Student: What surface does the binder cover on this bacterial protein with a MarR-type helix-turn-helix domain?
The target sequence is: MRKSRRTPAGDALTNLMLDLFRLNSLLLTAGDRLVAPLGLTSARWQILGAIVQVERPQPVAWLARDLGGNRQNVQRIVNDLHAEGLVAFEANPHHRRAQLVVLTDKGRRAFDAAMALQMPWVNSLSEGLAVKDLQTVHRIVAALRTKLESDVEAQT
The starting minibinder, 67 residues long, is: GKLKIDNPKKFVRQLTKELTIIGKDTKKLKELKKEVERVKKEYEFSPENKENLKNLLSVIDVILELN

Predicted structure:
């Protein structure tokens, strides 16, 4: 009996996914170190970013879905940010019990400072990498994310 | 005239790294702020690197405020 084989694309994707796990860990560690002076972590920074990125405020459940994270963990981090005065809760006219998460002035200043630290760091990290190559990788990762999100929705 | 730095982009990156090592130490943050202000005044930088130094000073001020 012959063993079944991955296709050439399947092999390449397998290697890419293994490196993506390692890269994610390294990016989280680097982010933690970069923003620690602001009292932030990579996780807190990502949540602040998700709040900033939306046109209208969203509840925790939406933020967790957007980040691909565990809802209870995102809620815990949002509660910590609230206790530190970085975010606030507002009434949700569409769902009485699902309060909206907004950035405070303090939170906005902390996030802007984090982005000011990130800019020279990411410019340095990207040196020697072609813009076209980075855009191609981004497109492929986005396509994989869409395929996986479609699988999750089909099974719920 | 202003002095020149051999590798200004690397120098700005090293200042940012020093900031992350210092963390929330108020005395060292104030010392770094003075150093960045002195370097910005005494050395020639591109407009991009001047903006990065200005942003670094702003970040130090935010850290001190959040303390």
């Amino acid at each position: 009996m012959r063993k079944s084989r991955r296709t050439p694309a399947g092999d390449a994707l397998t290697n890419l996914m293994l490196d993506l796990f390692r890269l994610n860990s390294l990016l989280l560690t680097a982010g933690d170190r970069l923003v620690a002076p602001l009292g932030l972590t990579s996780a807190r920074w990502q949540i602040l970013g998700a709040i900033v990125q939306v046109e209208r405020p969203q509840p925790v459940a939406w933020l967790a879905r957007d980040l691909g994270g565990n809802r209870q963990n995102v809620q815990r981090i949002v509660n910590d940010l609230h206790a530190e005065g970085l975010v606030a809760f507002e009434a949700n006219p569409h769902h009485r019990r699902a309060q909206l998460v907004v950035l405070t002035d303090k939170g906005r200043r902390a996030f802007d400072a984090a982005m000011a630290l990130q800019m020279p760091w990411v410019n340095s990290l990207s040196e020697g990498l072609a813009v076209k190559d980075l855009q191609t990788v981004h497109r492929i990762v986005a396509a994989l994310r869409t395929k996986l999100e479609s699988d999750v929705e089909a099974q719920t | 005239g202003k002095l020149k730095i051999d590798n200004p982009k690397k120098f700005v990156r090293q200042l940012t790294k020093e900031l992350t090592i210092i963390g929330k130490d108020t005395k060292k943050l104030k010392e770094l702020k003075k150093e960045v202000e002195r370097v910005k005044k005494e050395y020639e930088f591109s407009p991009e690197n001047k903006e990065n130094l200005k942003n670094l000073l702003s970040v130090i001020d935010v850290i001190l405020e959040l303390n």

Tutor: It covers a mostly helical patch. The target's Leu34, Pro37, Leu38, Ala113, Ala116 and Leu117 offer nonpolar surface, while Lys106, Arg109, Ser124 and Glu127 supply charged and polar groups. The binder meets them with its first and third helices and a loop. All the structures and outcomes here come from computation, with nothing measured in a laboratory.

Student: In that binder loop, what does arginine in place of Lys24 do?

Tutor: Predicted affinity is essentially unchanged. Lysine rests against the target's Pro37, and arginine keeps that contact while adding a hydrogen bond to the proline's backbone. The bond brings no evident gain, so the starting design remains the incumbent, the best so far.

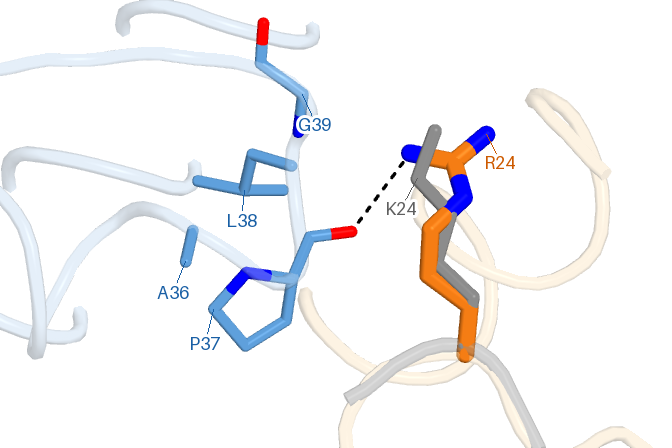
Arginine in place of Lys24 beside the target's Pro37 and Leu38, with the old side chain gray, the new one orange and target residues blue. Only one of the repeated predictions is pictured each time, with dashes for its possible hydrogen bonds; the text goes by what most predictions agree on, which may be fewer bonds.

Student: And methionine in place of Thr16, on the binder's first helix?

Tutor: It scores level with the incumbent. Threonine only grazes the target's Leu34, Leu117 and Pro120, whereas the longer methionine settles against the last two. The contacts don't explain why this brings no benefit, and threonine stays.

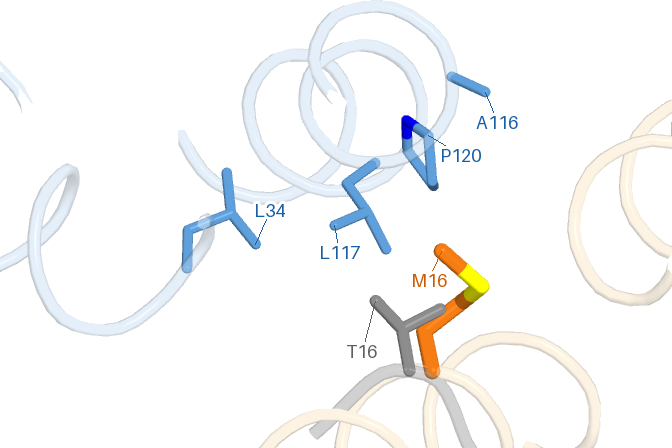
Methionine in place of Thr16, with the target's Leu34, Leu117 and Pro120.

Student: On the third helix, how does leucine in place of Val59 fare?

Tutor: It ranks far worse. Valine sits against the target's Ala113 and Leu117, but with leucine there is no reliable binding arrangement to inspect. Both side chains are hydrophobic, so I infer a tight space that suits valine's size and shape.

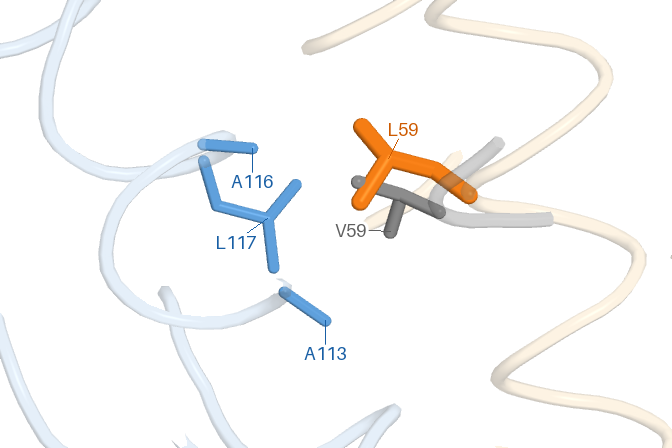
Leucine in place of Val59, with the target's Ala113, Ala116 and Leu117.

Student: What about aspartate in place of Thr20, in the first helix?

Tutor: That is expected to reduce affinity. Threonine lies against the target's Leu34, while aspartate merely brushes Arg33. The binder's Arg13 also loses its hydrogen bond and packing with the target's Ser124. A charged group is probably a poor partner for the leucine.

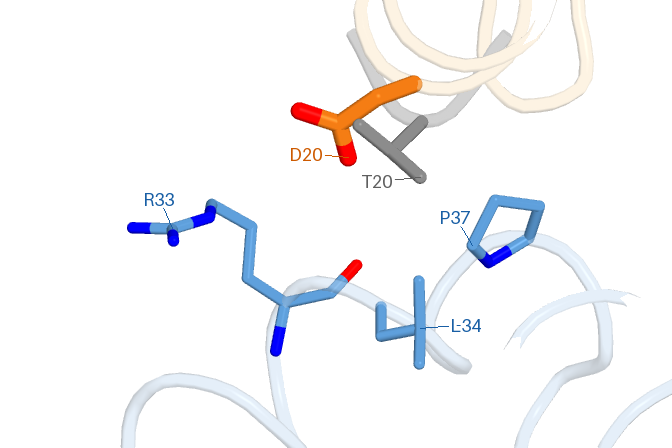
Aspartate in place of Thr20, with the target's Arg33, Leu34 and Pro37.

Student: Next door, what happens with tyrosine in place of Leu19?

Tutor: The variant underperforms badly in silico. Leucine makes only light contact with the target's Pro37 and Leu117, and with tyrosine the binder cannot be placed with confidence. Light contact need not mean spare room: the ring may crowd the interface or disturb the binder's own packing.

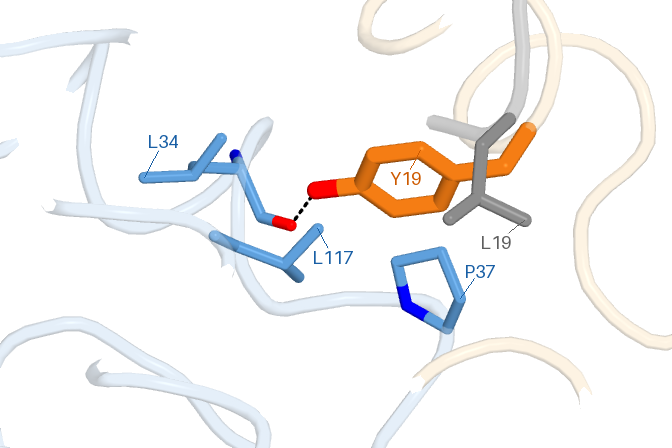
Tyrosine in place of Leu19, with the target's Leu34, Pro37 and Leu117.

Student: How does phenylalanine in place of Ile63, on the third helix, compare?

Tutor: Predicted affinity is much lower. Isoleucine nestles against the target's Pro37 and Leu38, and the phenylalanine variant yields no dependable complex. A broad, rigid ring probably cannot fit where the branched chain does.

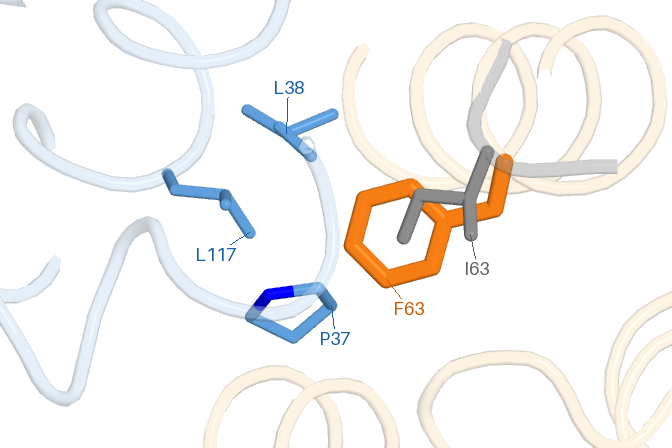
Phenylalanine in place of Ile63, with the target's Pro37, Leu38 and Leu117.

Student: What of glutamate in place of Val59?

Tutor: It scores far below the incumbent. Valine's packing on the target's Ala113 and Leu117 again gives way to an uncertain placement. Glutamate, like leucine, is longer than valine, so size could explain both results, and burying a charge would add a further cost.

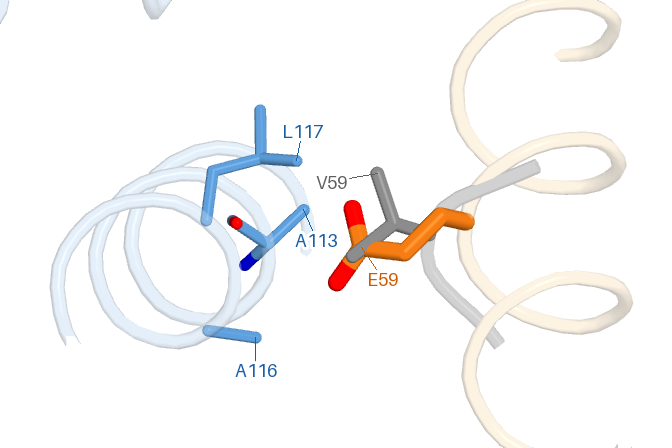
Glutamate in place of Val59, with the target's Ala113, Ala116 and Leu117.

Student: And aspartate in place of Glu48, near the start of that helix?

Tutor: The ranking hardly moves. Glutamate just reaches the target's Asn123, and the shorter aspartate has no lasting contact, though the binder's Val62 gains packing on the target's Leu38. Position 48 appears peripheral, and the starting design is still the incumbent.

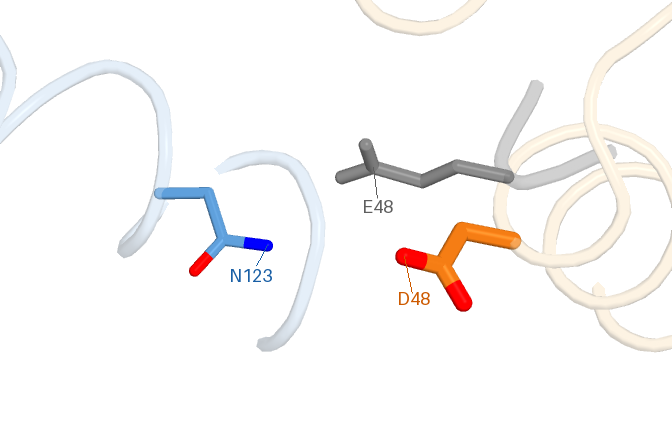
Aspartate in place of Glu48, with the target's Asn123.

Student: What does valine in place of Thr20 give?

Tutor: It outperforms the starting design in silico and becomes the incumbent. Valine lies against the target's Leu34 as threonine does, with a similar shape but a methyl instead of the hydroxyl. Together with the aspartate result, this suggests the spot prefers a nonpolar partner. The gain comes even though the binder's Arg13 loses its hydrogen bond to the target's Ser124.

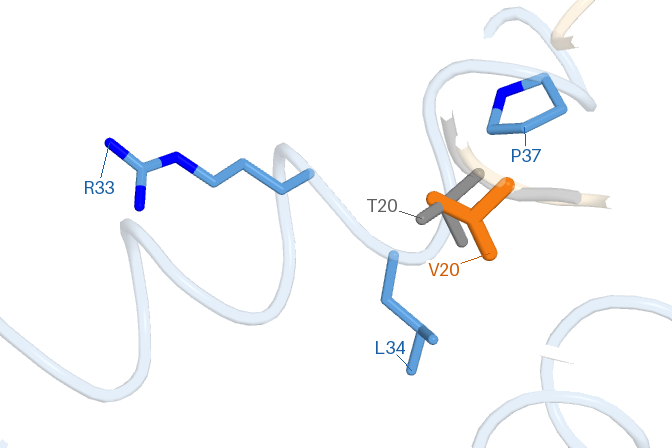
Valine in place of Thr20, with the target's Arg33, Leu34 and Pro37.

Student: With Val20 carried forward, how does valine in place of Gly23, in the loop, do?

Tutor: A large drop in affinity is expected. Glycine skims the target's Pro37, and with valine no trustworthy binding position emerges. There may be no room for a side chain, or the loop may need a backbone shape that glycine adopts most easily.

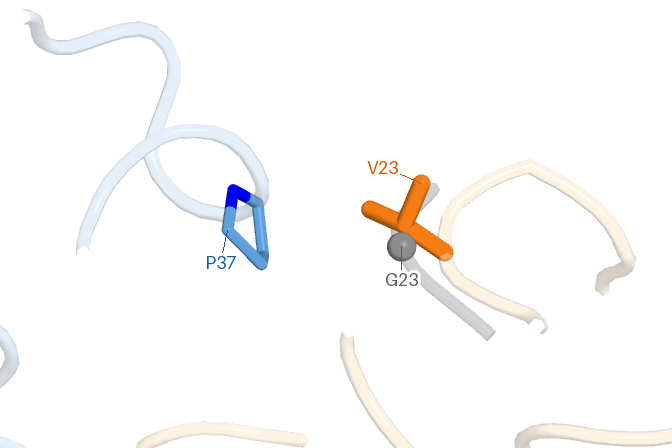
Valine in place of Gly23, with the target's Pro37.

Student: And arginine in place of Lys24, now alongside Val20?

Tutor: It ranks about even with the incumbent. Arginine again keeps lysine's packing on the target's Pro37 and adds the backbone hydrogen bond, while the binder's Ile63 loses its packing on the target's Leu38. Lysine stays.

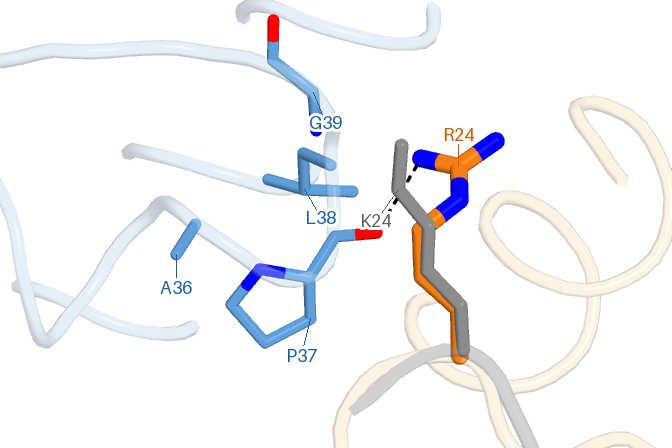
Arginine in place of Lys24, with the target's Ala36, Pro37, Leu38 and Gly39.

Student: What comes of tyrosine in place of Thr16?

Tutor: Predicted affinity is much higher, and this variant takes over as the incumbent. In the Val20 design, threonine rests on the target's Pro120, while tyrosine covers both Pro120 and Leu117. Methionine reaches the same pair without a gain, so reach alone seems insufficient. A flat aromatic ring may match this surface better, although the methionine variant also lacks Val20, so the comparison is imperfect.

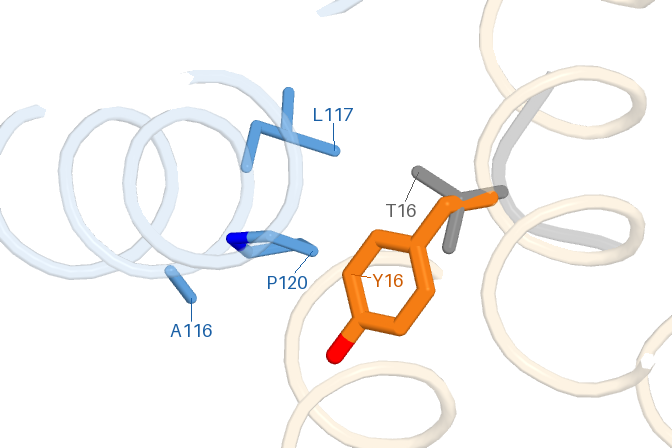
Tyrosine in place of Thr16, with the target's Ala116, Leu117 and Pro120.

Student: Keeping Tyr16 and Val20, what about lysine in place of Glu37, on the binder's second helix?

Tutor: No real change in affinity is expected. Neither side chain makes sustained contact with the target, which is probably why reversing the charge matters so little. Glutamate stays.

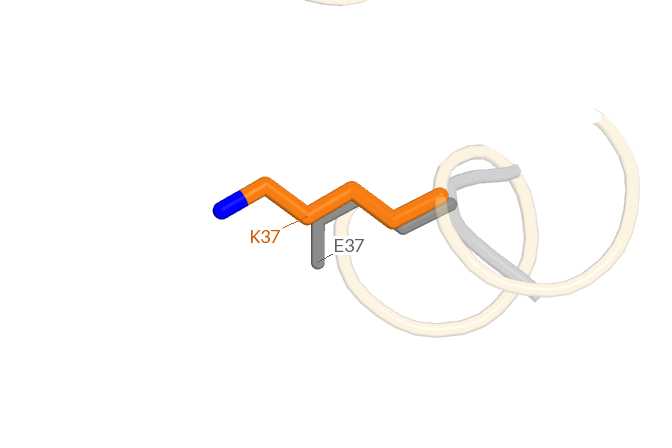
Lysine in place of Glu37, with no target residue near enough to be drawn.

Student: And phenylalanine in place of Leu32, on the same helix?

Tutor: The two designs score about alike. Both side chains stay clear of the target, so the larger ring adds nothing to the interface, and the incumbent stands.

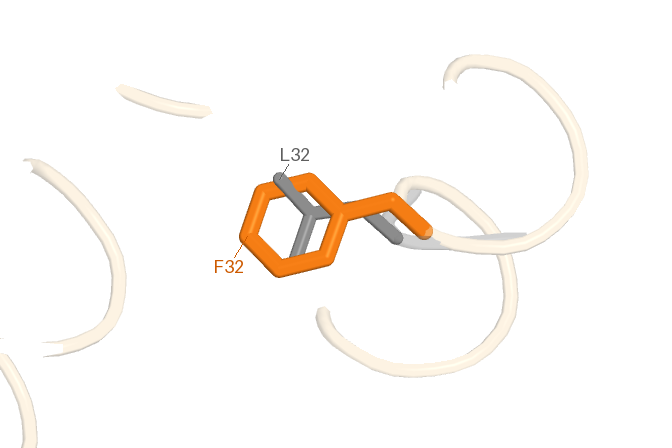
Phenylalanine in place of Leu32, with no target residue within drawing range.

Student: How does arginine in place of Lys24 fare with Tyr16 present too?

Tutor: Once more it ranks neither better nor worse, and is not kept. Both residues lean on the target's Pro37, and only arginine bonds to its backbone. Perhaps that bond does little more than replace one to water.

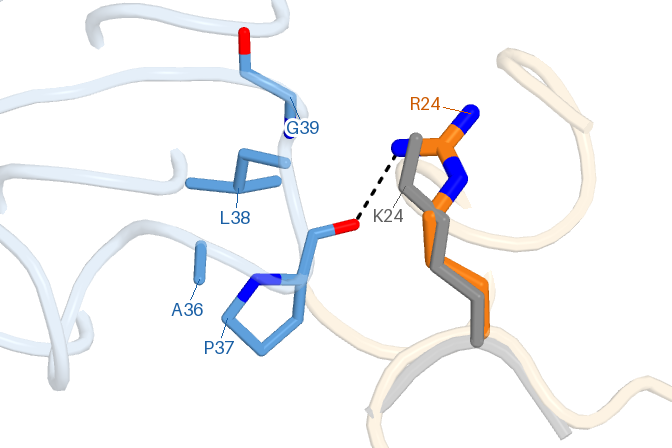
Arginine in place of Lys24, with the target's Pro37 and its neighbours Ala36, Leu38 and Gly39.

Student: Near the binder's C-terminus, what does glutamate in place of Leu66 do?

Tutor: It scores below the incumbent. Leucine packs against the target's Leu38 and Lys106, and glutamate trades this for a salt bridge with Lys106. Lysine has a hydrocarbon stem as well as a charged tip, and covering that stem and Leu38 seems worth more than pairing the charges.

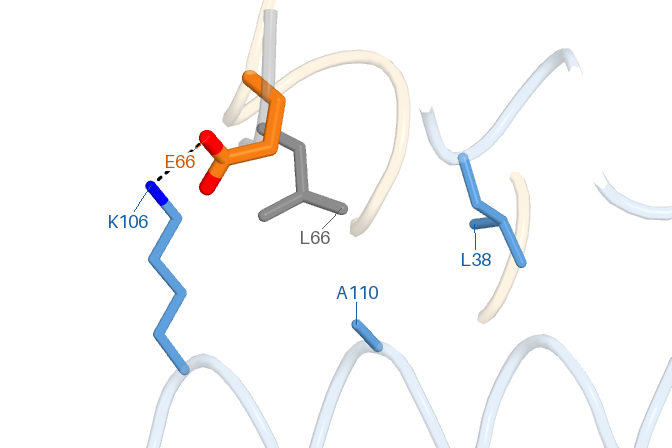
Glutamate in place of Leu66, with the target's Leu38, Lys106 and Ala110.

Student: And leucine in place of Arg13, on the first helix?

Tutor: Predicted affinity stays about the same. Arginine lies against the target's Ser124 and forms a salt bridge with Glu127, while leucine packs on Pro120 instead. The new contact may offset the loss, or the salt bridge may contribute little. Arginine is retained.

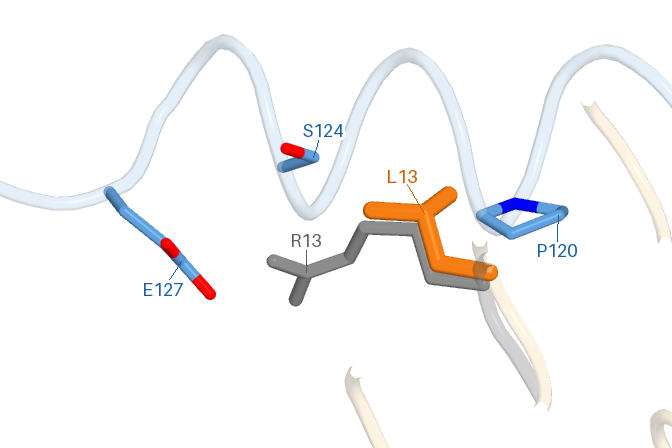
Leucine in place of Arg13, with the target's Pro120, Ser124 and Glu127.

Student: What about leucine in place of Gly23?

Tutor: It underperforms by a wide margin in silico. Glycine's slight touch on the target's Pro37 is replaced by a complex too uncertain to interpret, as with valine. Two differently shaped side chains giving this result suggests that the position needs glycine's smallness or backbone freedom.

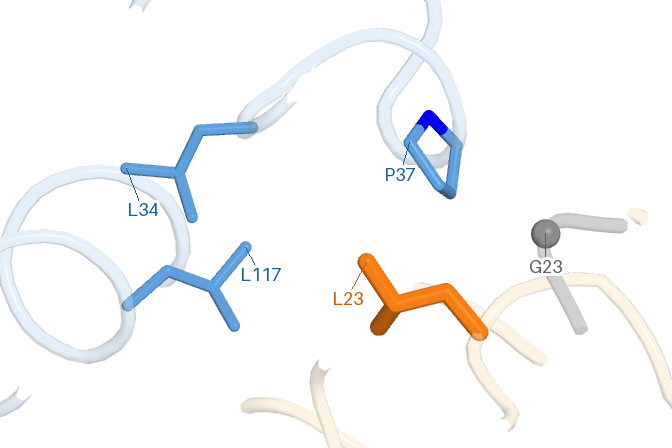
Leucine in place of Gly23, with the target's Leu34, Pro37 and Leu117.

Student: Which design is best overall?

Tutor: The one with valine in place of Thr20 and tyrosine in place of Thr16. It ranks far better than the start, and its interface is predicted with confidence.
Its sequence is: GKLKIDNPKKFVRQLYKELVIIGKDTKKLKELKKEVERVKKEYEFSPENKENLKNLLSVIDVILELN

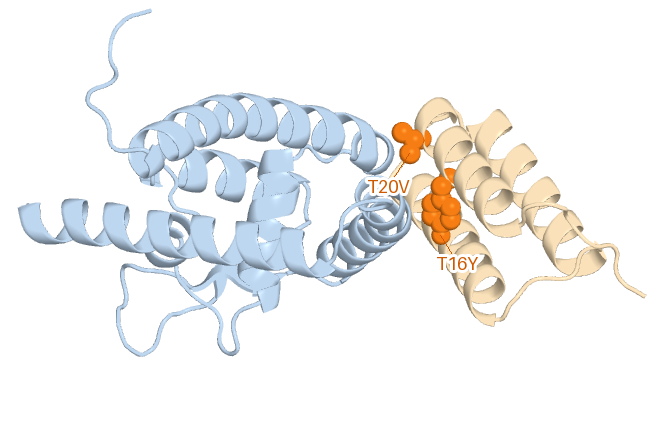
The whole final complex, with the target pale blue, the binder pale orange and the substituted Tyr16 and Val20 side chains as orange spheres.

Student: So what does this target want from a binder?

Tutor: The predictions favor closely fitted nonpolar contact. On the binder's first helix, that means an aromatic tyrosine at 16 over the target's Leu117 and Pro120, and a small hydrophobic valine at 20 against Leu34. On the third, they favor compact Val59 against the target's Ala113 and Leu117, Ile63 against Pro37 and Leu38, and Leu66 against Leu38 and Lys106. The loop does best with glycine at 23 and accepts lysine or arginine at 24.

In the final model, the binder's Val62 also packs on the target's Arg109 and Ala113, its Glu65 pairs with Arg109, and its Lys9 and Arg13 pair with Glu127. Of these, only Arg13 is varied, and leucine serves about as well there.

The predictions argue against extra bulk at binder positions 19, 23, 59 and 63, and against acidic side chains at 20, 59 and 66, even where one gains a salt bridge at the expense of nonpolar packing.